Student: The target is the small ubiquitin-related modifier, SUMO, with this sequence: MSDDKKDVKPDNEHINLKVVGQDGSVVHFKIKKHTPLRKLMTTYCDRAGLSIQNVRFRFDGQPINETDTPAGLDMEDDDTIDVFQQQTGGCWDEHPTQPRFPGTASGKSRSAATLCT

The starting design is a 65-residue minibinder: DSYLYRIALRLMALIARILRKLGIRVIIMFYLDEDKNGNDVITGYLYYEVGGRPEIMRMRVIEPI

Predicted starting complex, target first:
Amino acid sequence: MSDDKKDVKPDNEHINLKVVGQDGSVVHFKIKKHTPLRKLMTTYCDRAGLSIQNVRFRFDGQPINETDTPAGLDMEDDDTIDVFQQQTGGCWDEHPTQPRFPGTASGKSRSAATLCT
Amino acid sequence: DSYLYRIALRLMALIARILRKLGIRVIIMFYLDEDKNGNDVITGYLYYEVGGRPEIMRMRVIEPI
């Protein structure tokens, strides 16, 4: 079986990430720094029975995209990822510089059409 | 396919929730890796203790693509 290529990995430093849900649950993940966080996000959602589109993952207050990697976000061992479900709350027109009232649709239509992304 | 293991992942989470309601400490850990063929491999561990006896539930999921 010498057909293995590019998977010679002497355990290249998996990092430990903790995913904390709003219910206080903690799920530990060990991933490599080059692994897309998509896998972490999908695994967490599959475990919880959630749709990934209804969930947001945040690292250090920043949203995480599926294509991000721990290396790309400069994550360290034992870092924490927070999970938020988007079907809760009244995010009418979620914008950091505008009120959440219905009269704040002065932004782009995309922001005004998003109730809870 | 991932459909089969998705149910298993949800069952693991349900068991963990039930155990925690009973006051049992539960640790869930997922290893995310690749096999030599490039398939994604997910190995899940559910560690808990029942009556002073440690138990480990282990589940391996391989997803092509």
């Amino acid at each position: 079986m010498s057909d293995d290529k590019k998977d010679v990995k002497p355990d290249n430093e998996h990092i430990n990430l903790k995913v904390v849900g709003q219910d206080g649950s903690v799920v530990h993940f060990k991933i490599k720094k080059h692994t897309p966080l998509r896998k972490l996000m999908t695994t967490y959602c599959d475990r919880a029975g959630l749709s990934i589109q209804n969930v947001r993952f945040r690292f250090d207050g920043q949203p995480i995209n599926e294509t991000d990697t721990p290396a790309g976000l400069d994550m360290e061992d034992d870092d924490t990822i927070d999970v938020f479900q988007q079907q809760t709350g009244g995010c009418w027109d979620e914008h950091p510089t505008q009120p959440r009232f219905p009269g704040t649709a002065s932004g782009k239509s995309r922001s005004a059409a998003t109730l809870c992304t | 396919d991932s459909y089969l293991y998705r149910i298993a992942l949800r069952l693991m989470a349900l068991i963990a929730r039930i155990l925690r309601k009973l006051g049992i400490r539960v640790i869930i850990m997922f290893y995310l890796d690749e096999d030599k063929n490039g398939n994604d491999v997910i190995t899940g561990y559910l560690y808990y203790e029942v009556g002073g006896r440690p138990e480990i539930m282990r589940m391996r999921v391989i997803e092509p693509i």

Where do they meet?

Tutor: The binder's first strand pairs with a target strand through backbone hydrogen bonds to target His28 and Lys30. Binder Phe30 and Leu32 lie between that target strand and a target helix carrying Lys39, Thr43, Asp46 and Arg47. The binder's first helix rests against the last two. All structures and binding changes here come from computer predictions, not measurements.

Student: Does the binder mutation Arg10Glu improve affinity?

Tutor: No, predicted affinity is steady. Arg10, in the binder's helix, hydrogen-bonds to the backbone of target Asp46, whereas glutamate only grazes that residue. The bond seems dispensable, but without a gain, Arg10 stays.

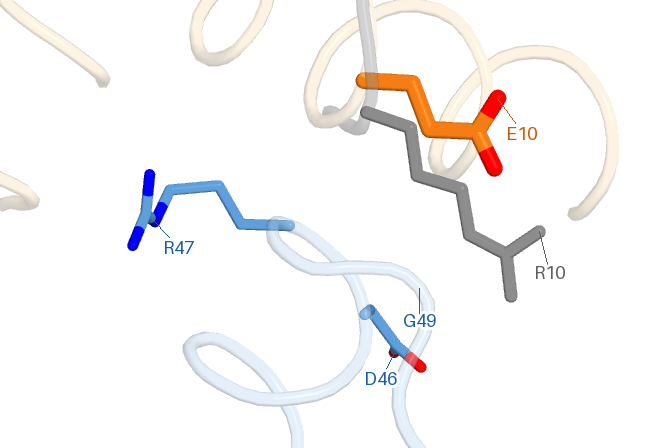
Arg10Glu near target Asp46, Arg47 and Gly49, with the old side chain gray, the new one orange and target residues blue. Each close-up shows one of several predicted models, with close polar atoms joined by dashes; the text counts only contacts that most of the models share.

Student: What happens to binding with Arg10Lys?

Tutor: It likely stays put. Lysine keeps the positive charge but finds no lasting contact. Since either charge is tolerated, this position probably contributes little.

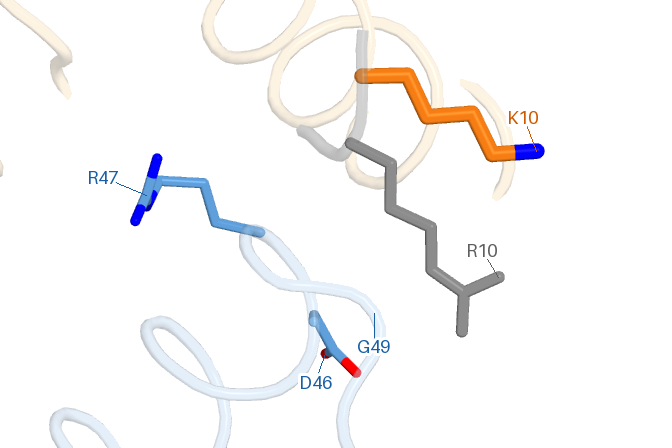
Arg10Lys beside target Asp46, Arg47 and Gly49.

Student: Does Met29Asn retain, exceed or fall short of the binding of the best design so far?

Tutor: It is predicted to fall short. Met29, in the binder's pairing strand, lies against target His28 and Lys30, and with asparagine the binder has no reliable placement. A shorter, polar residue less suited to strands may weaken the pairing in this design.

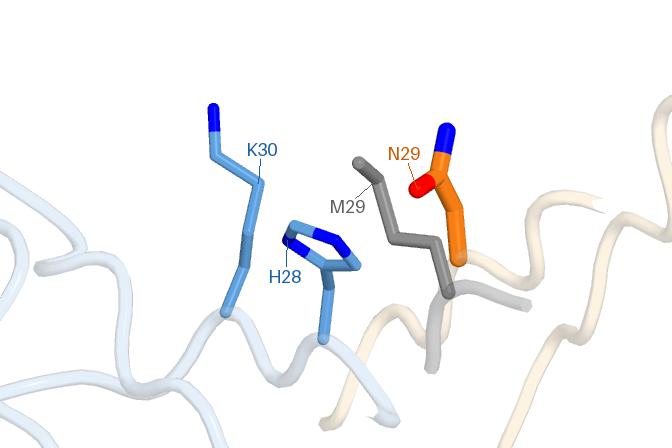
Met29Asn laid onto the earlier design's pose, with target His28 and Lys30.

Student: Would you expect Leu9Asp with Phe30Gln to help the binder engage?

Tutor: No, it should hinder engagement greatly. Binder Leu9 rests on target Asp46 and Arg47, while Phe30 contacts target Val27, Phe29, Thr43 and Arg47. The variant's position on the target is uncertain. Losing hydrophobic packing is a plausible cause, though the two mutations' shares cannot be separated.

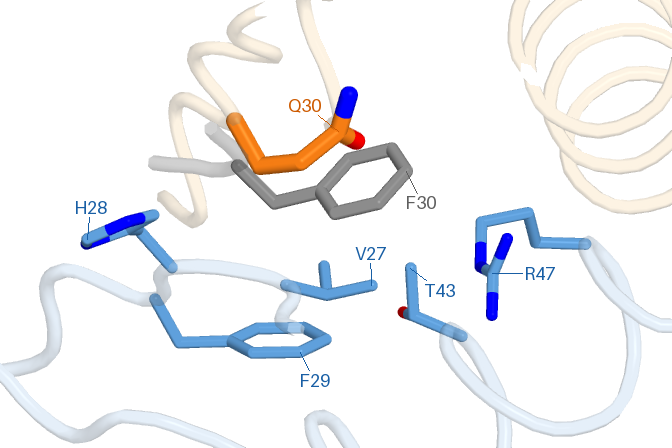
Phe30Gln overlaid on the earlier pose, among target Val27, His28, Phe29, Thr43 and Arg47.

Student: Will Leu9Ser with Asp33Gln let it engage more strongly?

Tutor: No, far less strongly in the prediction, again without a dependable binding arrangement. Binder Asp33 only brushes target His14 and Lys32, so I suspect the small serine, which cannot cover the target helix as leucine does. This pair alone cannot establish that.

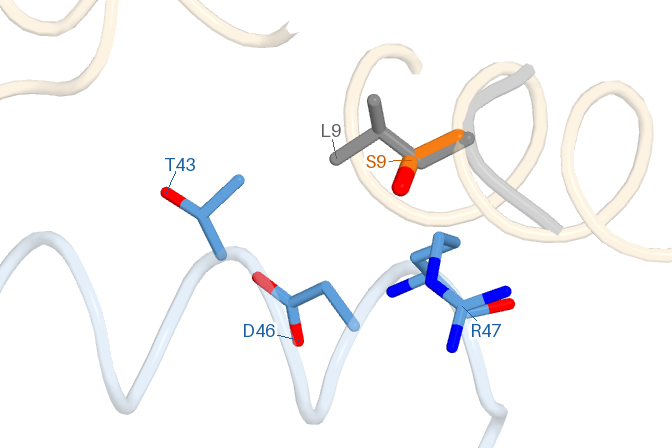
Leu9Ser placed on the earlier pose, near target Thr43, Asp46 and Arg47.

Student: Does Ile42Leu reduce the binder's hold?

Tutor: No, the modelled hold is unaffected. Either side chain reaches from the binder's second strand to target Thr43, as suits two hydrophobic residues of equal size. Binder Arg10 loses its hydrogen bond at no evident cost. The starting design is still the best so far.

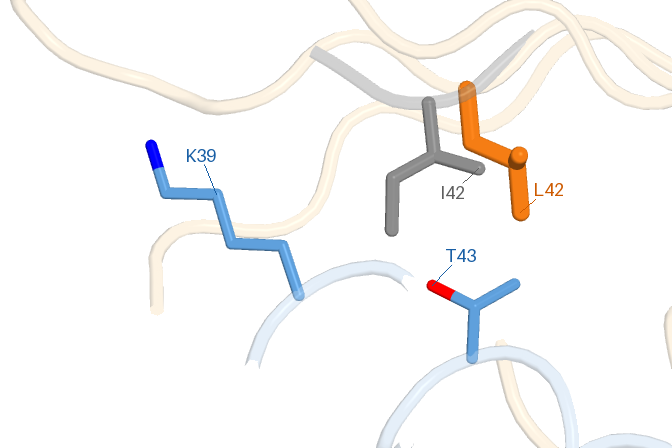
Ile42Leu next to target Lys39 and Thr43.

Student: Does Phe30Tyr with Tyr31Glu improve affinity?

Tutor: Yes, predicted affinity improves, and both carry forward. Binder Tyr30 keeps the backbone pairing and the ring's contacts with target Val27, Phe29 and Arg47, and adds a hydrogen bond to Arg47. Its packing against target Thr43 goes, as does binder Ala13's against Arg47. Glu31 leans on target Lys30 as tyrosine did, now with a complementary charge. Either mutation, or both, could be responsible.

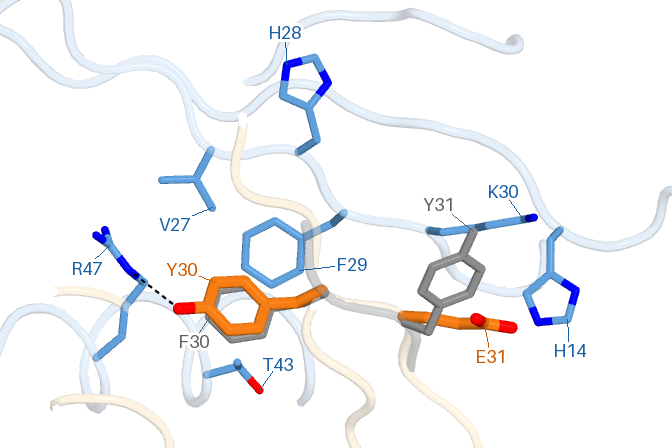
Phe30Tyr and Tyr31Glu with target residues including Val27, Phe29, Lys30 and Arg47.

Student: What happens to binding with Ala13Gln?

Tutor: It likely stays level, so Ala13 remains. Alanine, on the binder's helix, scarcely reaches target Arg47, and the longer glutamine hydrogen-bonds to it. However, binder Tyr30 loses its own bond to Arg47, so one may simply replace the other.

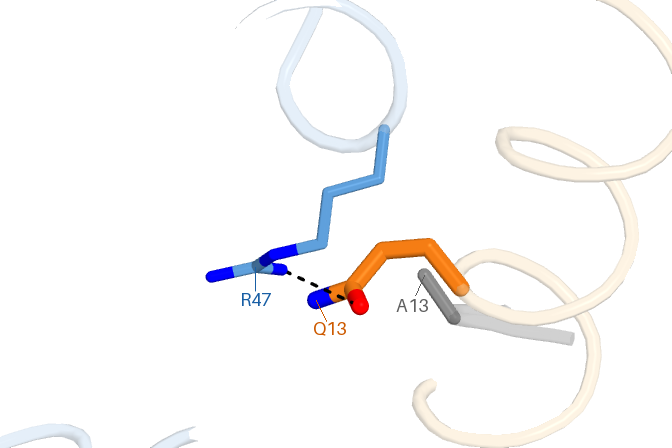
Ala13Gln beside target Arg47.

Student: How does Glu63Arg compare with the best design so far?

Tutor: It exceeds it in predicted binding and is kept. Glu63, in the binder's third strand, pairs with target Lys39 in the starting design but has no stable contact by this step. Arginine hydrogen-bonds to target Thr43 and forms a salt bridge with Asp46. Its reach and positive charge appear to suit that part of the helix.

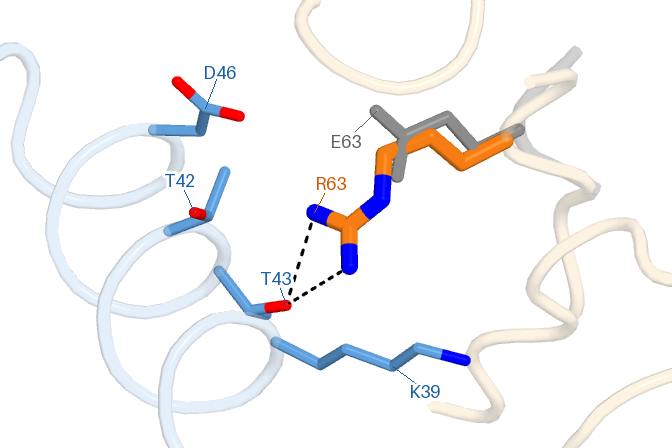
Glu63Arg with target Lys39, Thr42, Thr43 and Asp46.

Student: Does Leu9Thr with Glu34Leu reduce the hold?

Tutor: Yes, the predicted hold is greatly reduced. Threonine still touches target Arg47, but Leu34, in the binder's first strand, cannot make glutamate's salt bridge with target Lys39. Binder Arg63 also loses its bond to target Thr43. A new bridge from binder Asp33 to target Lys32 apparently cannot compensate, and neither mutation can be blamed alone.

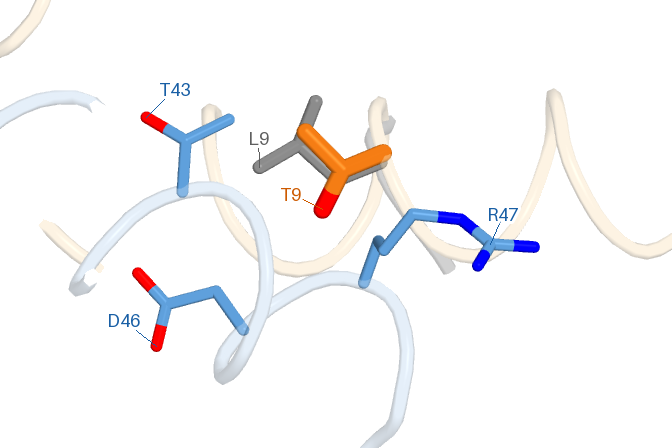
Leu9Thr near target Thr43, Asp46 and Arg47.

Student: Would you expect Ile28Glu to help?

Tutor: Yes, it should help, and it joins the best design so far. The backbone bond to target His28 persists, and glutamate adds a salt bridge to target Arg47. Binder Leu9 now touches target Thr43, and Ala13 touches Arg47. Meanwhile, binder Tyr30 loses its bond to that arginine, and binder Arg20 brings a like charge near it. With so much shifting, the bridge may not be the cause.

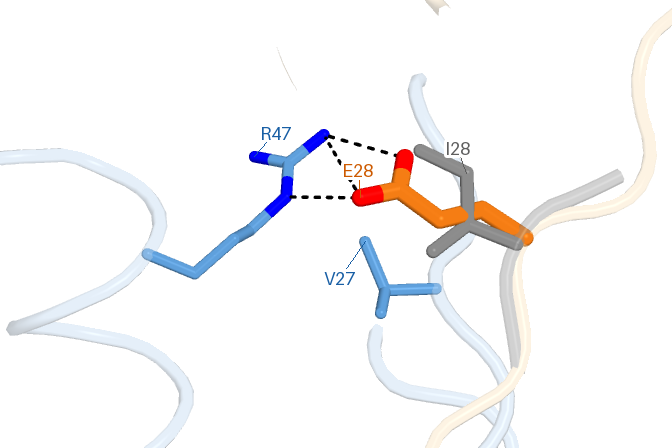
Ile28Glu beside target Val27 and Arg47.

Student: Will Tyr5Asn with Met29Asn let the binder engage more strongly?

Tutor: No, less strongly, by the prediction. Tyr5, on the binder's helix, skims target Asp46, and asparagine loses even that. Position 29 rests on target His28 with either side chain. These small contact changes do not explain the drop.

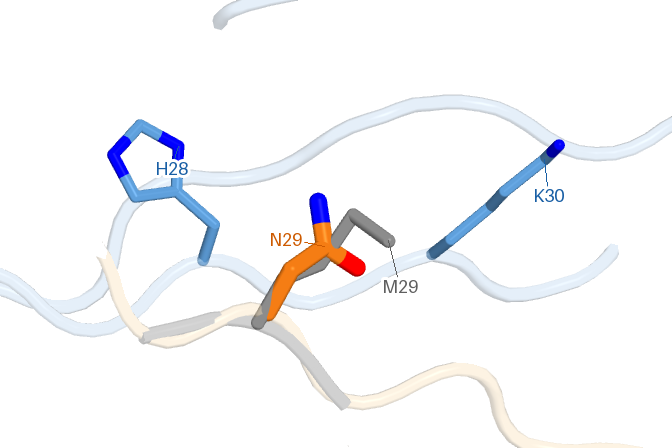
Met29Asn with target His28 and Lys30.

Student: Does Glu31Asp improve affinity?

Tutor: No, computed affinity holds steady, and Glu31 stays. Both acidic residues lie against target Lys30, so the exact side-chain length seems unimportant.

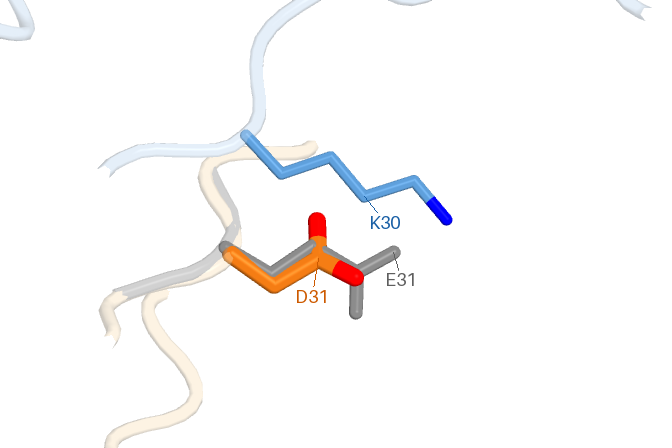
Glu31Asp next to target Lys30.

Student: What happens to binding with Leu9Arg?

Tutor: It likely falls sharply. Leucine sits against target Thr43 and Arg47. Arginine keeps the Thr43 contact and gains a salt bridge with target Asp46, but leaves Arg47. Binder Arg63 loses its bond to Thr43, while binder Asp33 pairs with target Lys32. This step isolates position 9, and suggests that added salt bridges cannot replace leucine's compact hydrophobic fit.

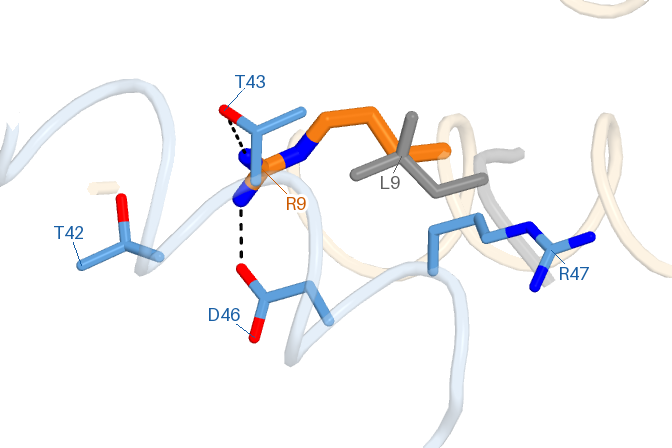
Leu9Arg among target Thr42, Thr43, Asp46 and Arg47.

Student: Does Glu28Ser retain, exceed or fall short of the best binding so far?

Tutor: It is predicted to retain it. Serine keeps the backbone bond to target His28 but loses the bridge to Arg47. Binder Tyr30 regains its bond to that arginine, and Leu9 leaves target Thr43. The bridge therefore looks replaceable, and the earlier gain may reflect having a polar residue in place of isoleucine. Glu28 stays.

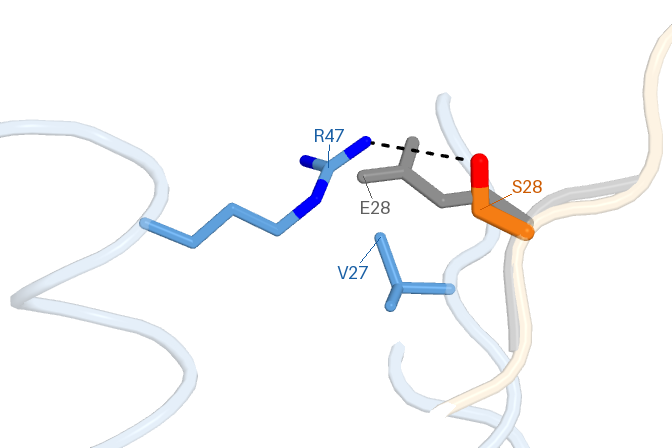
Glu28Ser near target Val27 and Arg47.

Student: Does Met29Asn alone reduce the hold of the current design?

Tutor: No, the expected hold is unchanged, and Met29 stays. Both residues contact target His28. The same mutation sets back the starting design, so perhaps the improved interface depends less on methionine. It also points to Tyr5Asn, alone or in combination, as the source of that pair's drop.

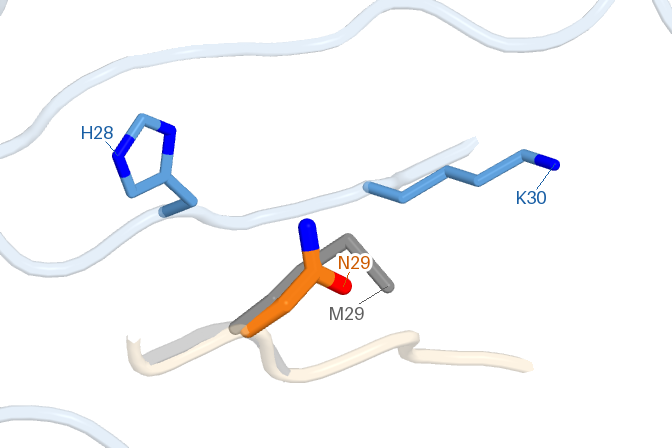
Met29Asn beside target His28 and Lys30.

Student: Would you expect Arg63Thr to help?

Tutor: No, it should hinder engagement. Short, uncharged threonine loses both the hydrogen bond to target Thr43 and the salt bridge with Asp46. That supports the idea that arginine contributes through its own contacts, beyond merely removing a glutamate.

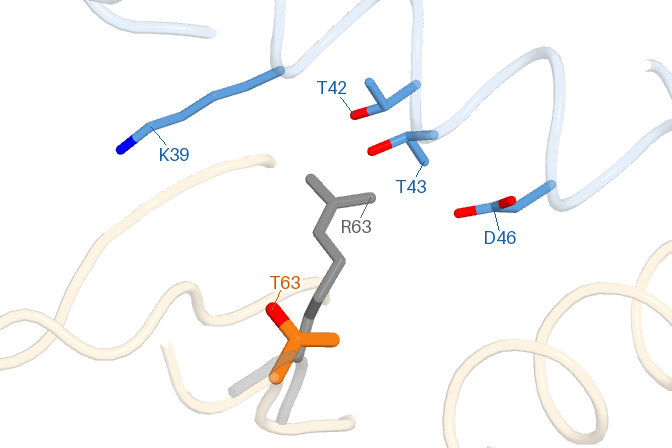
Arg63Thr with target Lys39, Thr42, Thr43 and Asp46.

Student: Will Ile27Thr with Val50Ile let the binder engage more strongly?

Tutor: No, about as strongly in the model, and neither is kept. Ile27, in the binder's first strand, rests on target His28, which threonine only brushes. Position 50, in the second strand, has no lasting target contact either way.

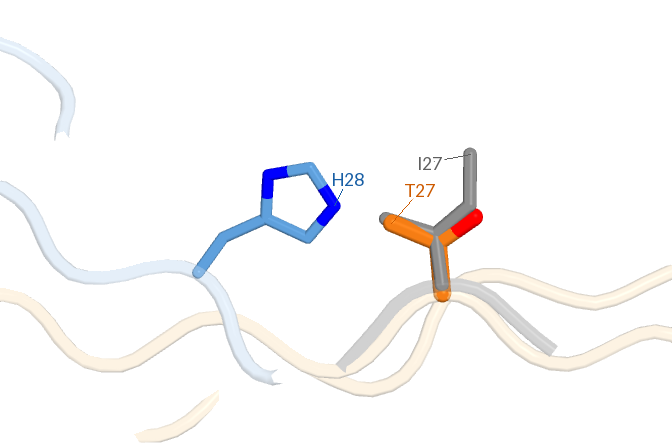
Ile27Thr next to target His28.

Student: Does Asp1Ser improve affinity?

Tutor: Yes, predicted affinity improves, and the mutation is kept. It removes a negative charge from the loop at the binder's amino terminus. Neither residue makes a stable contact with the target, so the contacts leave this gain unexplained.

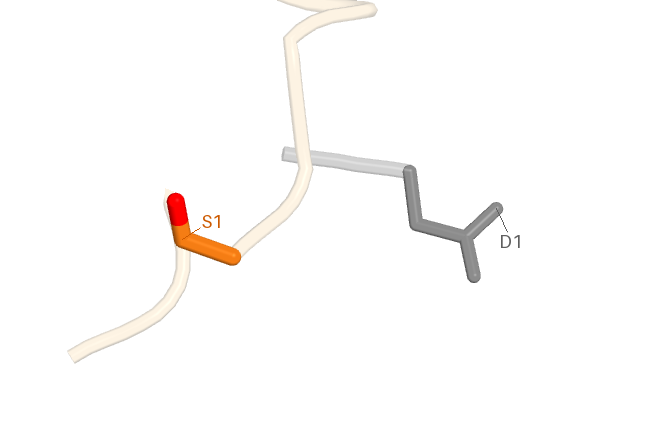
Asp1Ser with the old binder laid onto the new pose and no target residue close enough to draw.

Student: Which design is best overall?

Tutor: The one carrying Asp1Ser, Ile28Glu, Phe30Tyr, Tyr31Glu and Glu63Arg. It has a confidently modelled interface and is predicted to bind far better than the start: SSYLYRIALRLMALIARILRKLGIRVIEMYELDEDKNGNDVITGYLYYEVGGRPEIMRMRVIRPI

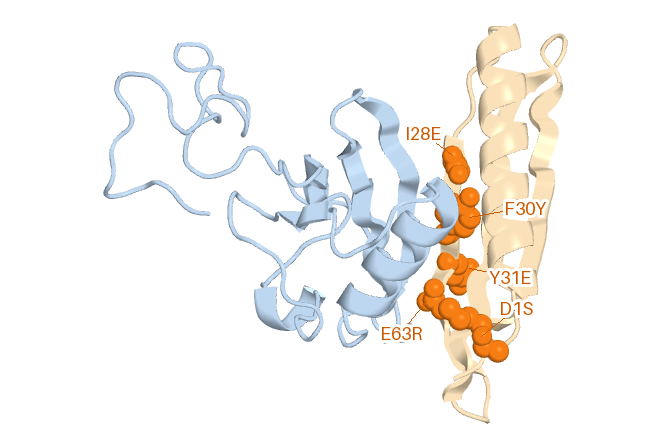
The final complex, with the target pale blue, the binder pale orange and side chains that differ from the start as orange spheres.

Student: What does this target want from a binder?

Tutor: The predictions favor a strand whose positions 28, 30 and 32 pair with the backbone of target His28 and Lys30. Beside that pairing sit an aromatic ring at binder position 30, Leu32, which no step varies, and Leu9 against target Thr43 and Arg47.

Around this core they favor polar partners for the target's charges: arginine at binder position 63 for target Asp46 and Thr43, glutamate or serine at 28 near target Arg47, and Tyr30 together with an acidic residue at 31 beside target Lys30. Binder Glu34 and Asp40 pair with target Lys39, though neither is tested alone. Serine is preferred to aspartate at position 1 for no visible reason, while positions 10, 13 and 42 tolerate the substitutions tried.

The predictions argue against trading Arg63 for a short side chain, and against asparagine at both 5 and 29. Above all, they favor keeping Leu9: every variant that replaces it is predicted to bind far worse, even when new salt bridges form.